The target is the flagellar protein FliJ from Methylococcales.

Target sequence: MKKSQRIKTIVDIKATQEKNALEVLGAVQRKLQSMQVQVEGLKNYRKEYQDKFDQLGSKGVNVAQLLEFRSFIDKLDKAIIGQEQVLSSMETELKAKRKAWEELHHKTQSLQKVCDSALVAEMKQEAKREQLEQDERASRTGRNNSSGT

Starting binder sequence: HESQERLVRDLLRFFIRQFRRFKKGDDDDDGSIFLEMLLPMLKVLMLLGDSDDLSEEVKAFYRRFLAFMRPRSE

Predicted complex (target, then binder):
């Protein structure tokens, strides 16, 4: 088996690993984006809720009801903080998965270049051998047959 | 993740308590204002419920809430 064929087998294995790593990266990225949208939605509803709560203070609503609605705001703030902590953890995971894919991509590209160079060298050597054989045949034909036209 | 699910369930229990208190109270302008506060709470709960089981539980309460709030007296 030629050197280029051995290297290509390794390239094909690394390309498969790279494809799988890219699929994992994409899944993590989609999940992160979905959670970012969710957190932004929570913040928007928190603002809507706070605005309505402020309006209730001007309408003379029962103090016990106001305290309970304030308690909901506090719980919502805790939920948002918790979600932001999960987001931060997912951003770290995304960074790690991206780095892992980039390393596989770089290795695959480097091996592909080595494979290509080996193939070119092999093709050049084969052409050189074929030219020498043709030159040798022509020289032998010319010596053995003086009518060589 | 488990702490987030617990937090969502705590918020859902809070919503159910407020809804039960509303059912006990009178239908007037204060009740209408109270309902305006409950709807954003429910939207928050629906957004927070990201698991299939929890999301369906929140949706079930939402449907019950809407059925109770229909304009026709029953």
């Amino acid at each position: 088996m030629k050197k280029s064929q051995r290297i290509k087998t390794i390239v094909d294995i690394k390309a498969t690993q790279e494809k799988n790593a890219l699929e994992v990266l994409g899944a993590v990225q989609r999940k992160l984006q979905s959670m970012q949208v969710q957190v932004e939605g929570l913040k928007n509803y928190r603002k809507e809720y706070q605005d309505k709560f402020d309006q209730l203070g001007s309408k003379g609503v029962n103090v016990a009801q106001l305290l309970e609605f304030r308690s909901f705001i506090d719980k919502l703030d805790k939920a948002i903080i918790g979600q932001e902590q999960v987001l931060s953890s997912m951003e770290t995971e995304l960074k790690a998965k991206r780095k892992a894919w980039e390393e596989l991509h770089h290795k695959t590209q480097s091996l592909q270049k080595v494979c290509d160079s080996a193939l070119v060298a092999e093709m050049k050597q084969e052409a050189k051998r074929e030219q020498l054989e043709q030159d040798e045949r022509a020289s032998r034909t010319g010596r053995n047959n003086s009518s060589g036209t | 993740h488990e702490s987030q699910e617990r937090l969502v369930r705590d918020l859902l229990r809070f919503f159910i308590r407020q809804f039960r208190r509303f059912k006990k109270g009178d239908d007037d302008d204060d009740g209408s204002i109270f309902l305006e506060m409950l709807l954003p709470m429910l939207k928050v709960l629906m957004l927070l419920g990201d698991s299939d089981d929890l999301s369906e539980e929140v949706k079930a309460f939402y449907r019950r809430f809407l059925a109770f709030m229909r304009p026709r007296s029953e």

Every structure and verdict on binding here comes from computation, and none has been checked by experiment.

What happens when L47G is made in the binder's second helix? The candidate is a poorer predicted binder than the starting design, which serves as the reference. Glycine removes a hydrophobic side chain and tends to loosen a helix, but neither design has a reliable placement on the target, so no particular contact can be blamed.

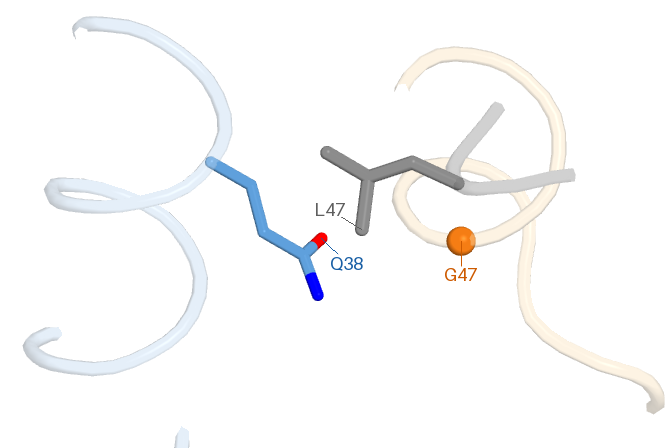
L47G near target Q38, with the old binder laid onto the new pose; in the close-ups, old side chains are gray, new ones orange and target residues blue. Here and below, any dashes link polar atoms that lie close in one sampled model; a bond that most other predictions lack is treated as absent in the text.

How does L48R, at the next position, compare? It is inferior by the score. A nonpolar side chain gives way to a long, positively charged one. The binding mode is uncertain before and after, which leaves the cause open.

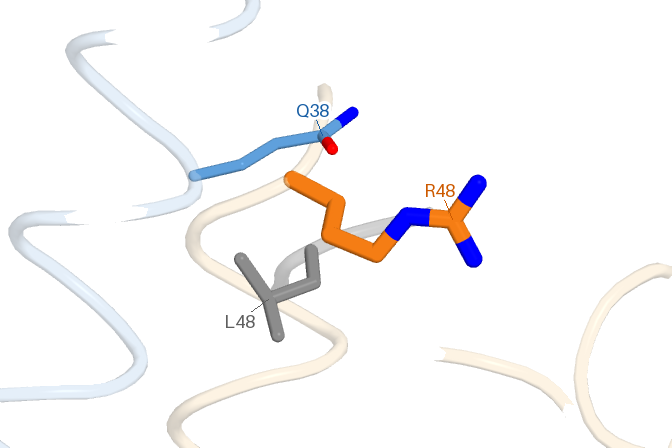
L48R near target Q38, with the old binder laid onto the new pose.

What does L47W do? This candidate is predicted to bind worse, and its position on the target is unresolved. Both shrinking and enlarging the binder's L47 have now cost something, which may mean that leucine's size suits the spot.

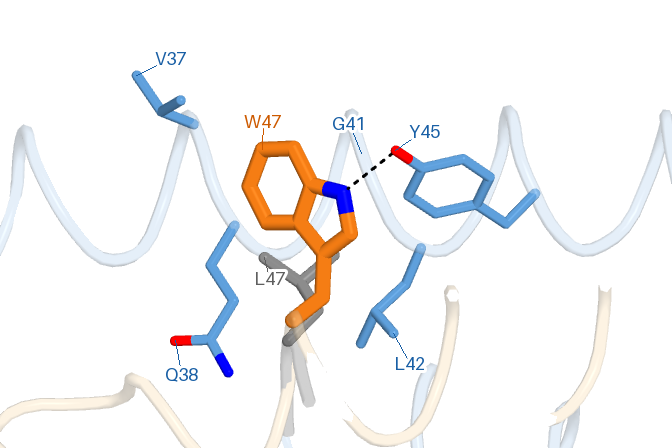
L47W with target V37, Q38, G41, L42 and Y45.

What comes of combining L7Y in the first helix with I33Y and L47R in the second? The result is a poorer predicted binder. Aliphatic side chains become aromatic or charged, and no dependable interface appears. The substitutions arrive together, so their effects cannot be separated.

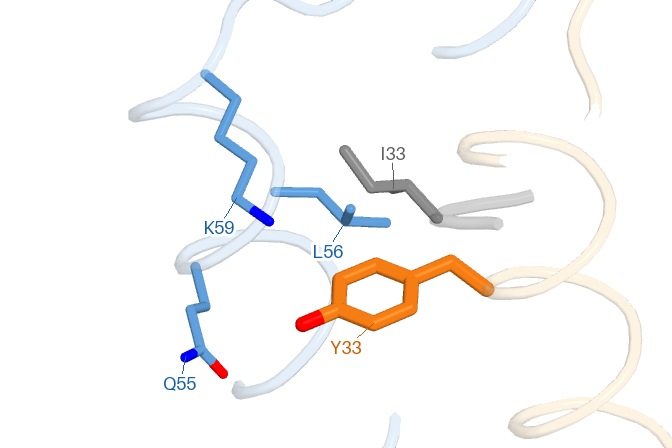
I33Y with target Q55, L56 and K59.

How does I33Q fare alone? It too is inferior to the reference by the score. Glutamine puts a polar amide where the second helix had a branched hydrocarbon, but the placement is too uncertain to show why that matters.

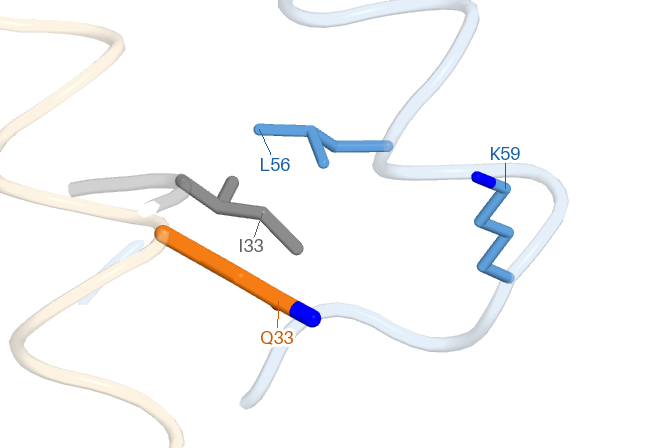
I33Q with target L56 and K59.

What is the effect of K43P? The candidate is predicted to bind worse, and the starting design remains the reference. There are no trustworthy contacts to compare, though proline lacks the backbone hydrogen needed for helical hydrogen bonding and may disturb the second helix.

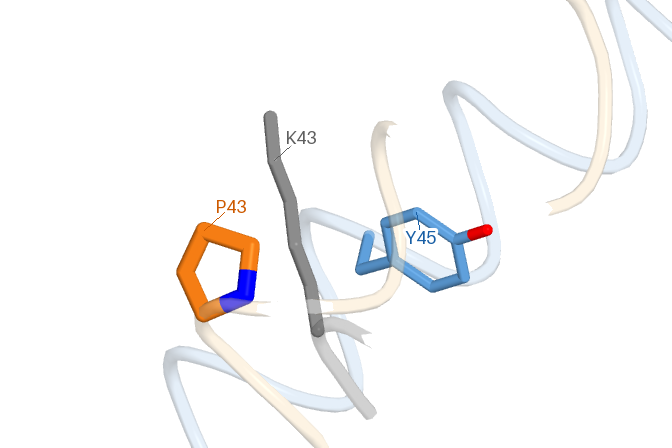
K43P with target Y45.

And what about P40I, in the same helix? This is a far better predicted binder, and it becomes the reference. Where the proline version had no settled position, the binder now docks convincingly, with I40 against the target's Y45, E48 and Y49. Removing proline probably makes the helix more regular, while isoleucine offers a nonpolar surface to the tyrosine rings. Either effect, or both, could account for the gain.

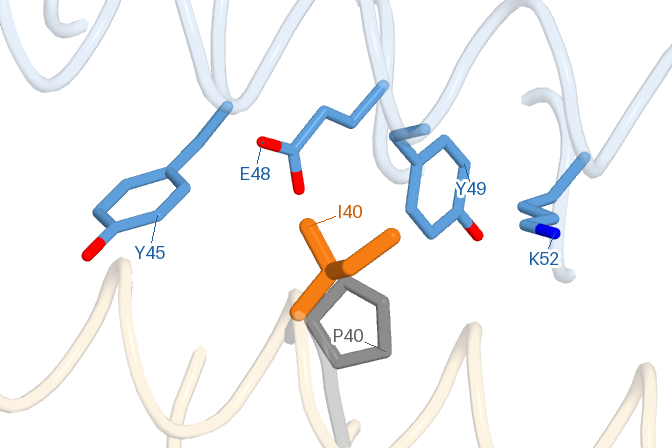
P40I with target Y45, E48, Y49 and K52.

With I40 in place, what does M37S do? It is inferior by the score. The binder's M37 reaches from the second helix across target Y49, K52, F53, L56 and F69, whereas serine keeps only Y49 and F69. Binder Q18 and M41 also lose F69, and F34 loses Q65, although F14 picks up S71 and K75. A small polar side chain seems unable to fill this largely hydrophobic patch as flexible methionine does.

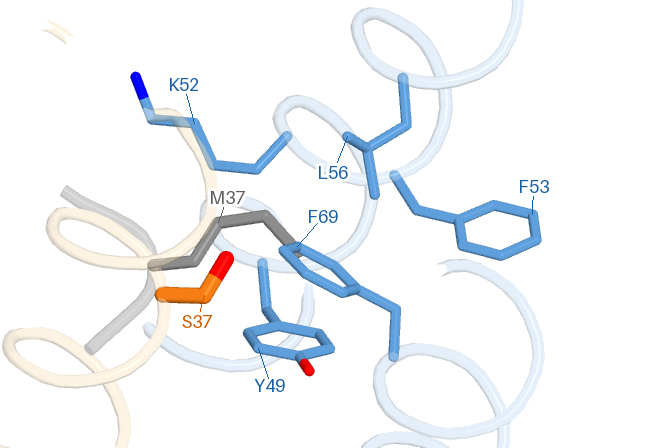
M37S with target Y49, K52, F53, L56 and F69.

How does K43H turn out? Predicted binding is about the same, so the reference keeps K43. Lysine and histidine both rest against target Y45. This suggests that the contact does not depend on lysine's charge, and that the position has some freedom as long as the residue is compatible with a helix.

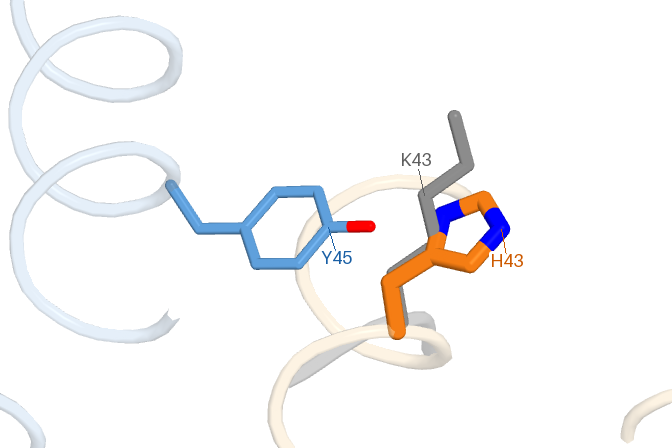
K43H with target Y45.

What does L47Y bring? The candidate is a poorer predicted binder. In the reference, L47 lies against target Q38, G41, L42 and Y45, and its backbone forms a hydrogen bond to Q38. Tyrosine keeps all of these, so the contacts do not explain the decline. Its rigid ring may simply fit less comfortably than leucine.

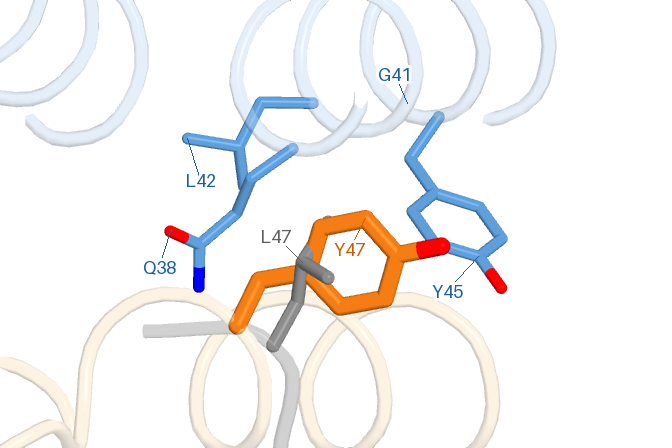
L47Y with target Q38, G41, L42 and Y45.

What happens with D29V, L38Y and L47Q together, all in the second helix? The combination is predicted to bind worse. Binder V29 meets target V61, where aspartate had no lasting partner, Y38 leans on the target's F69, which leucine only grazed, and binder Q18 gains contact with E68. Meanwhile Q47 hydrogen bonds to the backbone of target Q38 and still touches L42, but loses G41 and Y45. Weaker nonpolar packing there could outweigh the additions, though no substitution is isolated.

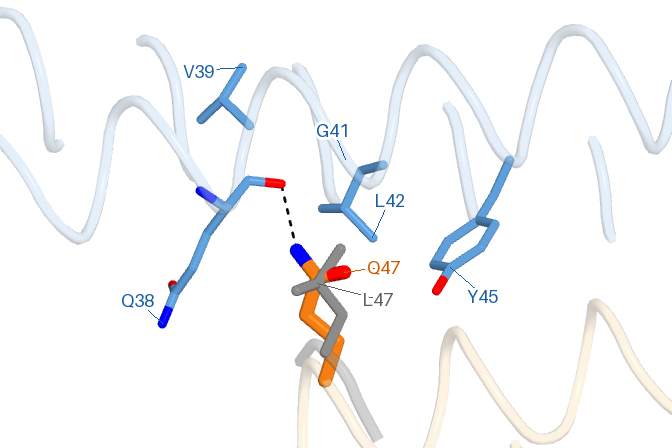
L47Q with target Q38, V39, G41, L42 and Y45.

How does F15V, in the first helix, compare? It is superior by the score and is carried forward in the new reference. Neither phenylalanine nor valine makes a persistent contact with the target. Elsewhere, binder L38 settles against target F69, while L7 loses A79 and F14 loses F72. These shifts do not clearly explain the gain, which may come indirectly from how the binder's helices sit together.

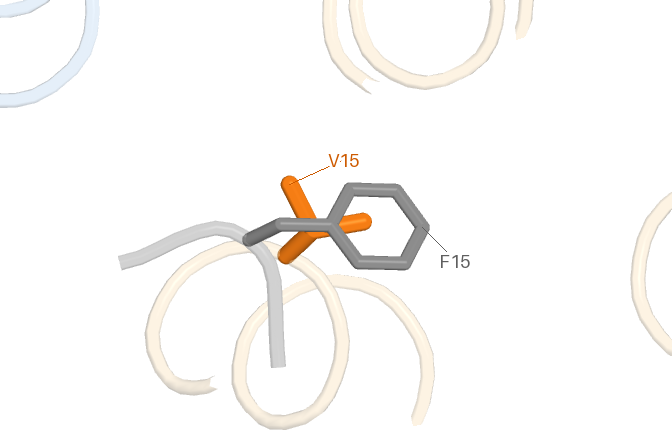
F15V, with no target residue close enough to be drawn.

What follows from L7I, V8F and Q18M, all in the first helix? This candidate is a better predicted binder and takes over as the reference with all three substitutions. Position 7 moves its contact from target K75 to A79, and position 8 has no steady partner before or after. M18 gives up glutamine's hydrogen bond to target E68 but lies against both E68 and F69, a plausible setting for a flexible nonpolar chain.

The binder's Q4 also reaches G82 and V86, and its D10 forms a salt bridge with K75. In exchange, binder F14 loses E68, I33 loses K59 and L38 loses F69. The first helix seems to engage a longer stretch of the target, but the credit belongs to the set as a whole.

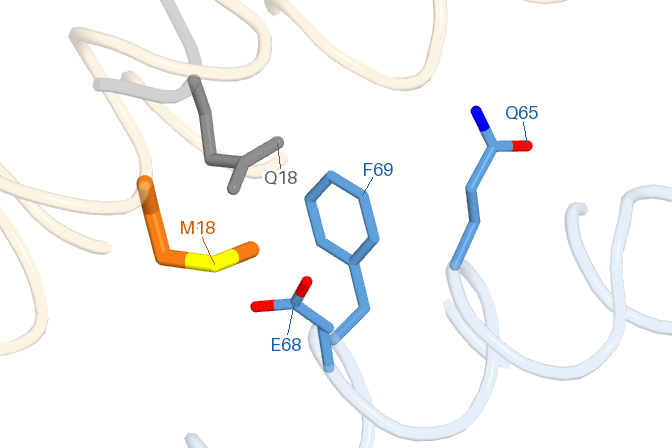
Q18M with target Q65, E68 and F69.

What difference does D50E make? The candidate is predicted to bind about as well, and the reference is unchanged. Neither residue at this second-helix position stays in touch with the target, and both are negatively charged, so a slightly longer side chain would be expected to matter little.

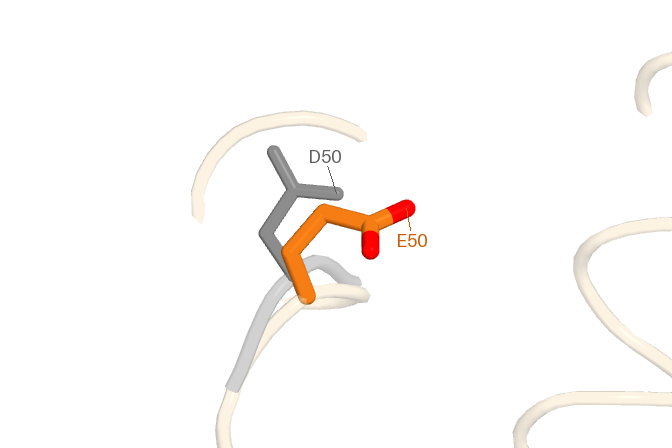
D50E, with no target residue close enough to be drawn.

How does I40K fare? It is inferior by the score. Isoleucine covers target Y45, E48 and Y49, while lysine keeps Y49, leaves the others and lies beside the target's like-charged K52. Binder F14 gains E68 and E36 gains K52, but F22 loses Q65 and F69, and I33 loses Q55. Lysine is comfortable in helices, so the decline suggests that isoleucine contributes nonpolar packing beyond merely replacing proline.

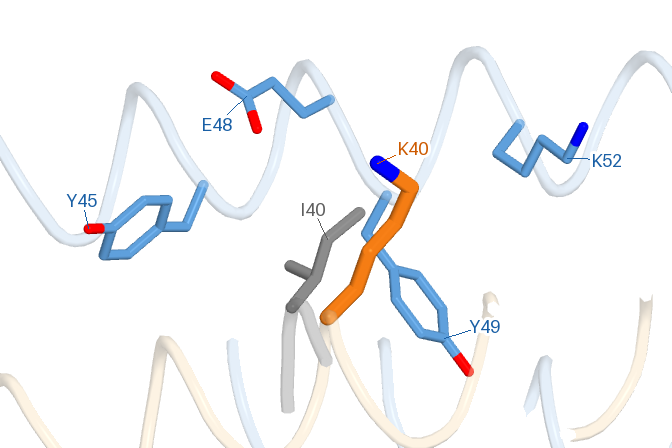
I40K with target Y45, E48, Y49 and K52.

What is the result of F14M in the first helix with M41L and V44I in the second? The candidate is predicted to bind far worse, although each substitution stays hydrophobic. M14 retains target S71, F72 and K75, and I44 retains Y45, F72 and L76. L41 keeps Y49 and F72 but no longer reaches F69. Binder Q4 also loses G82 and V86, and F22 loses Q65. All the changed positions touch target F72, so the shapes around that ring may need to match closely, but no single substitution can be held responsible.

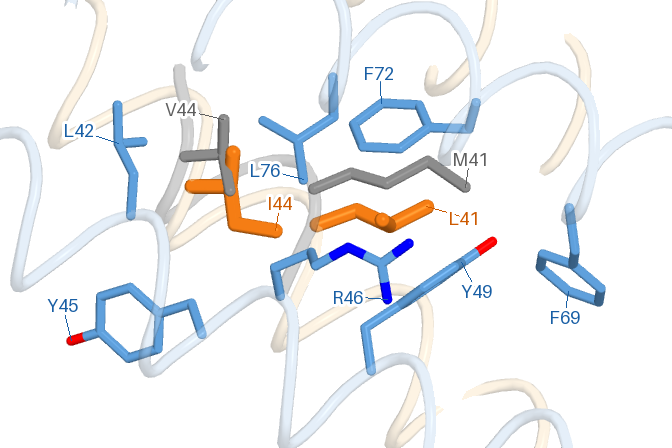
V44I and M41L with target L42, Y45, R46, Y49, F69, F72 and L76.

The best design overall carries L7I, V8F, F15V, Q18M and P40I. It is a far better predicted binder than the starting design, and its interface is modelled with confidence.

Final binder sequence: HESQERIFRDLLRFVIRMFRRFKKGDDDDDGSIFLEMLLIMLKVLMLLGDSDDLSEEVKAFYRRFLAFMRPRSE

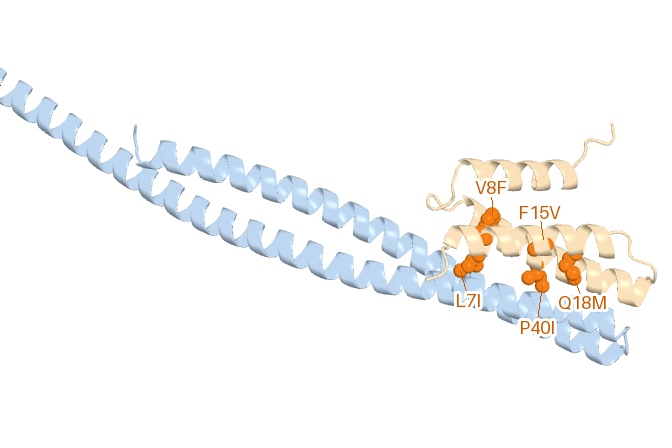
The whole final complex, with the target pale blue, the binder pale orange and side chains that differ from the start as orange spheres.

What, then, does this target want from a binder? The predictions favor two helices laying nonpolar side chains over a surface rich in aromatic residues, notably target Y45, Y49, F53, F69 and F72. On the binder's second helix, they favor isoleucine at 40 against the tyrosines, a long, flexible methionine at 37, and leucine at 47 beside target G41 and L42. Binder I33, F34, M41, V44 and L48 extend this face.

On the first helix, L11 and F14 cover target F72, M18 and F22 meet F69, and Q4 and I7 reach toward A79, G82 and V86. Salt bridges border the nonpolar core, pairing binder D10, R21, E36 and D53 with target K75, E68, K52 and K31, respectively. Most of these supporting positions are not tested individually.

The predictions argue against proline at binder positions 40 and 43, serine at 37, lysine at 40, and glycine or large aromatic residues at 47. They also disfavor reshaping F14, M41 and V44 together, even conservatively. Histidine at 43 and glutamate at 50 appear tolerated, and the smaller valine is favored at 15 despite having no steady contact with the target.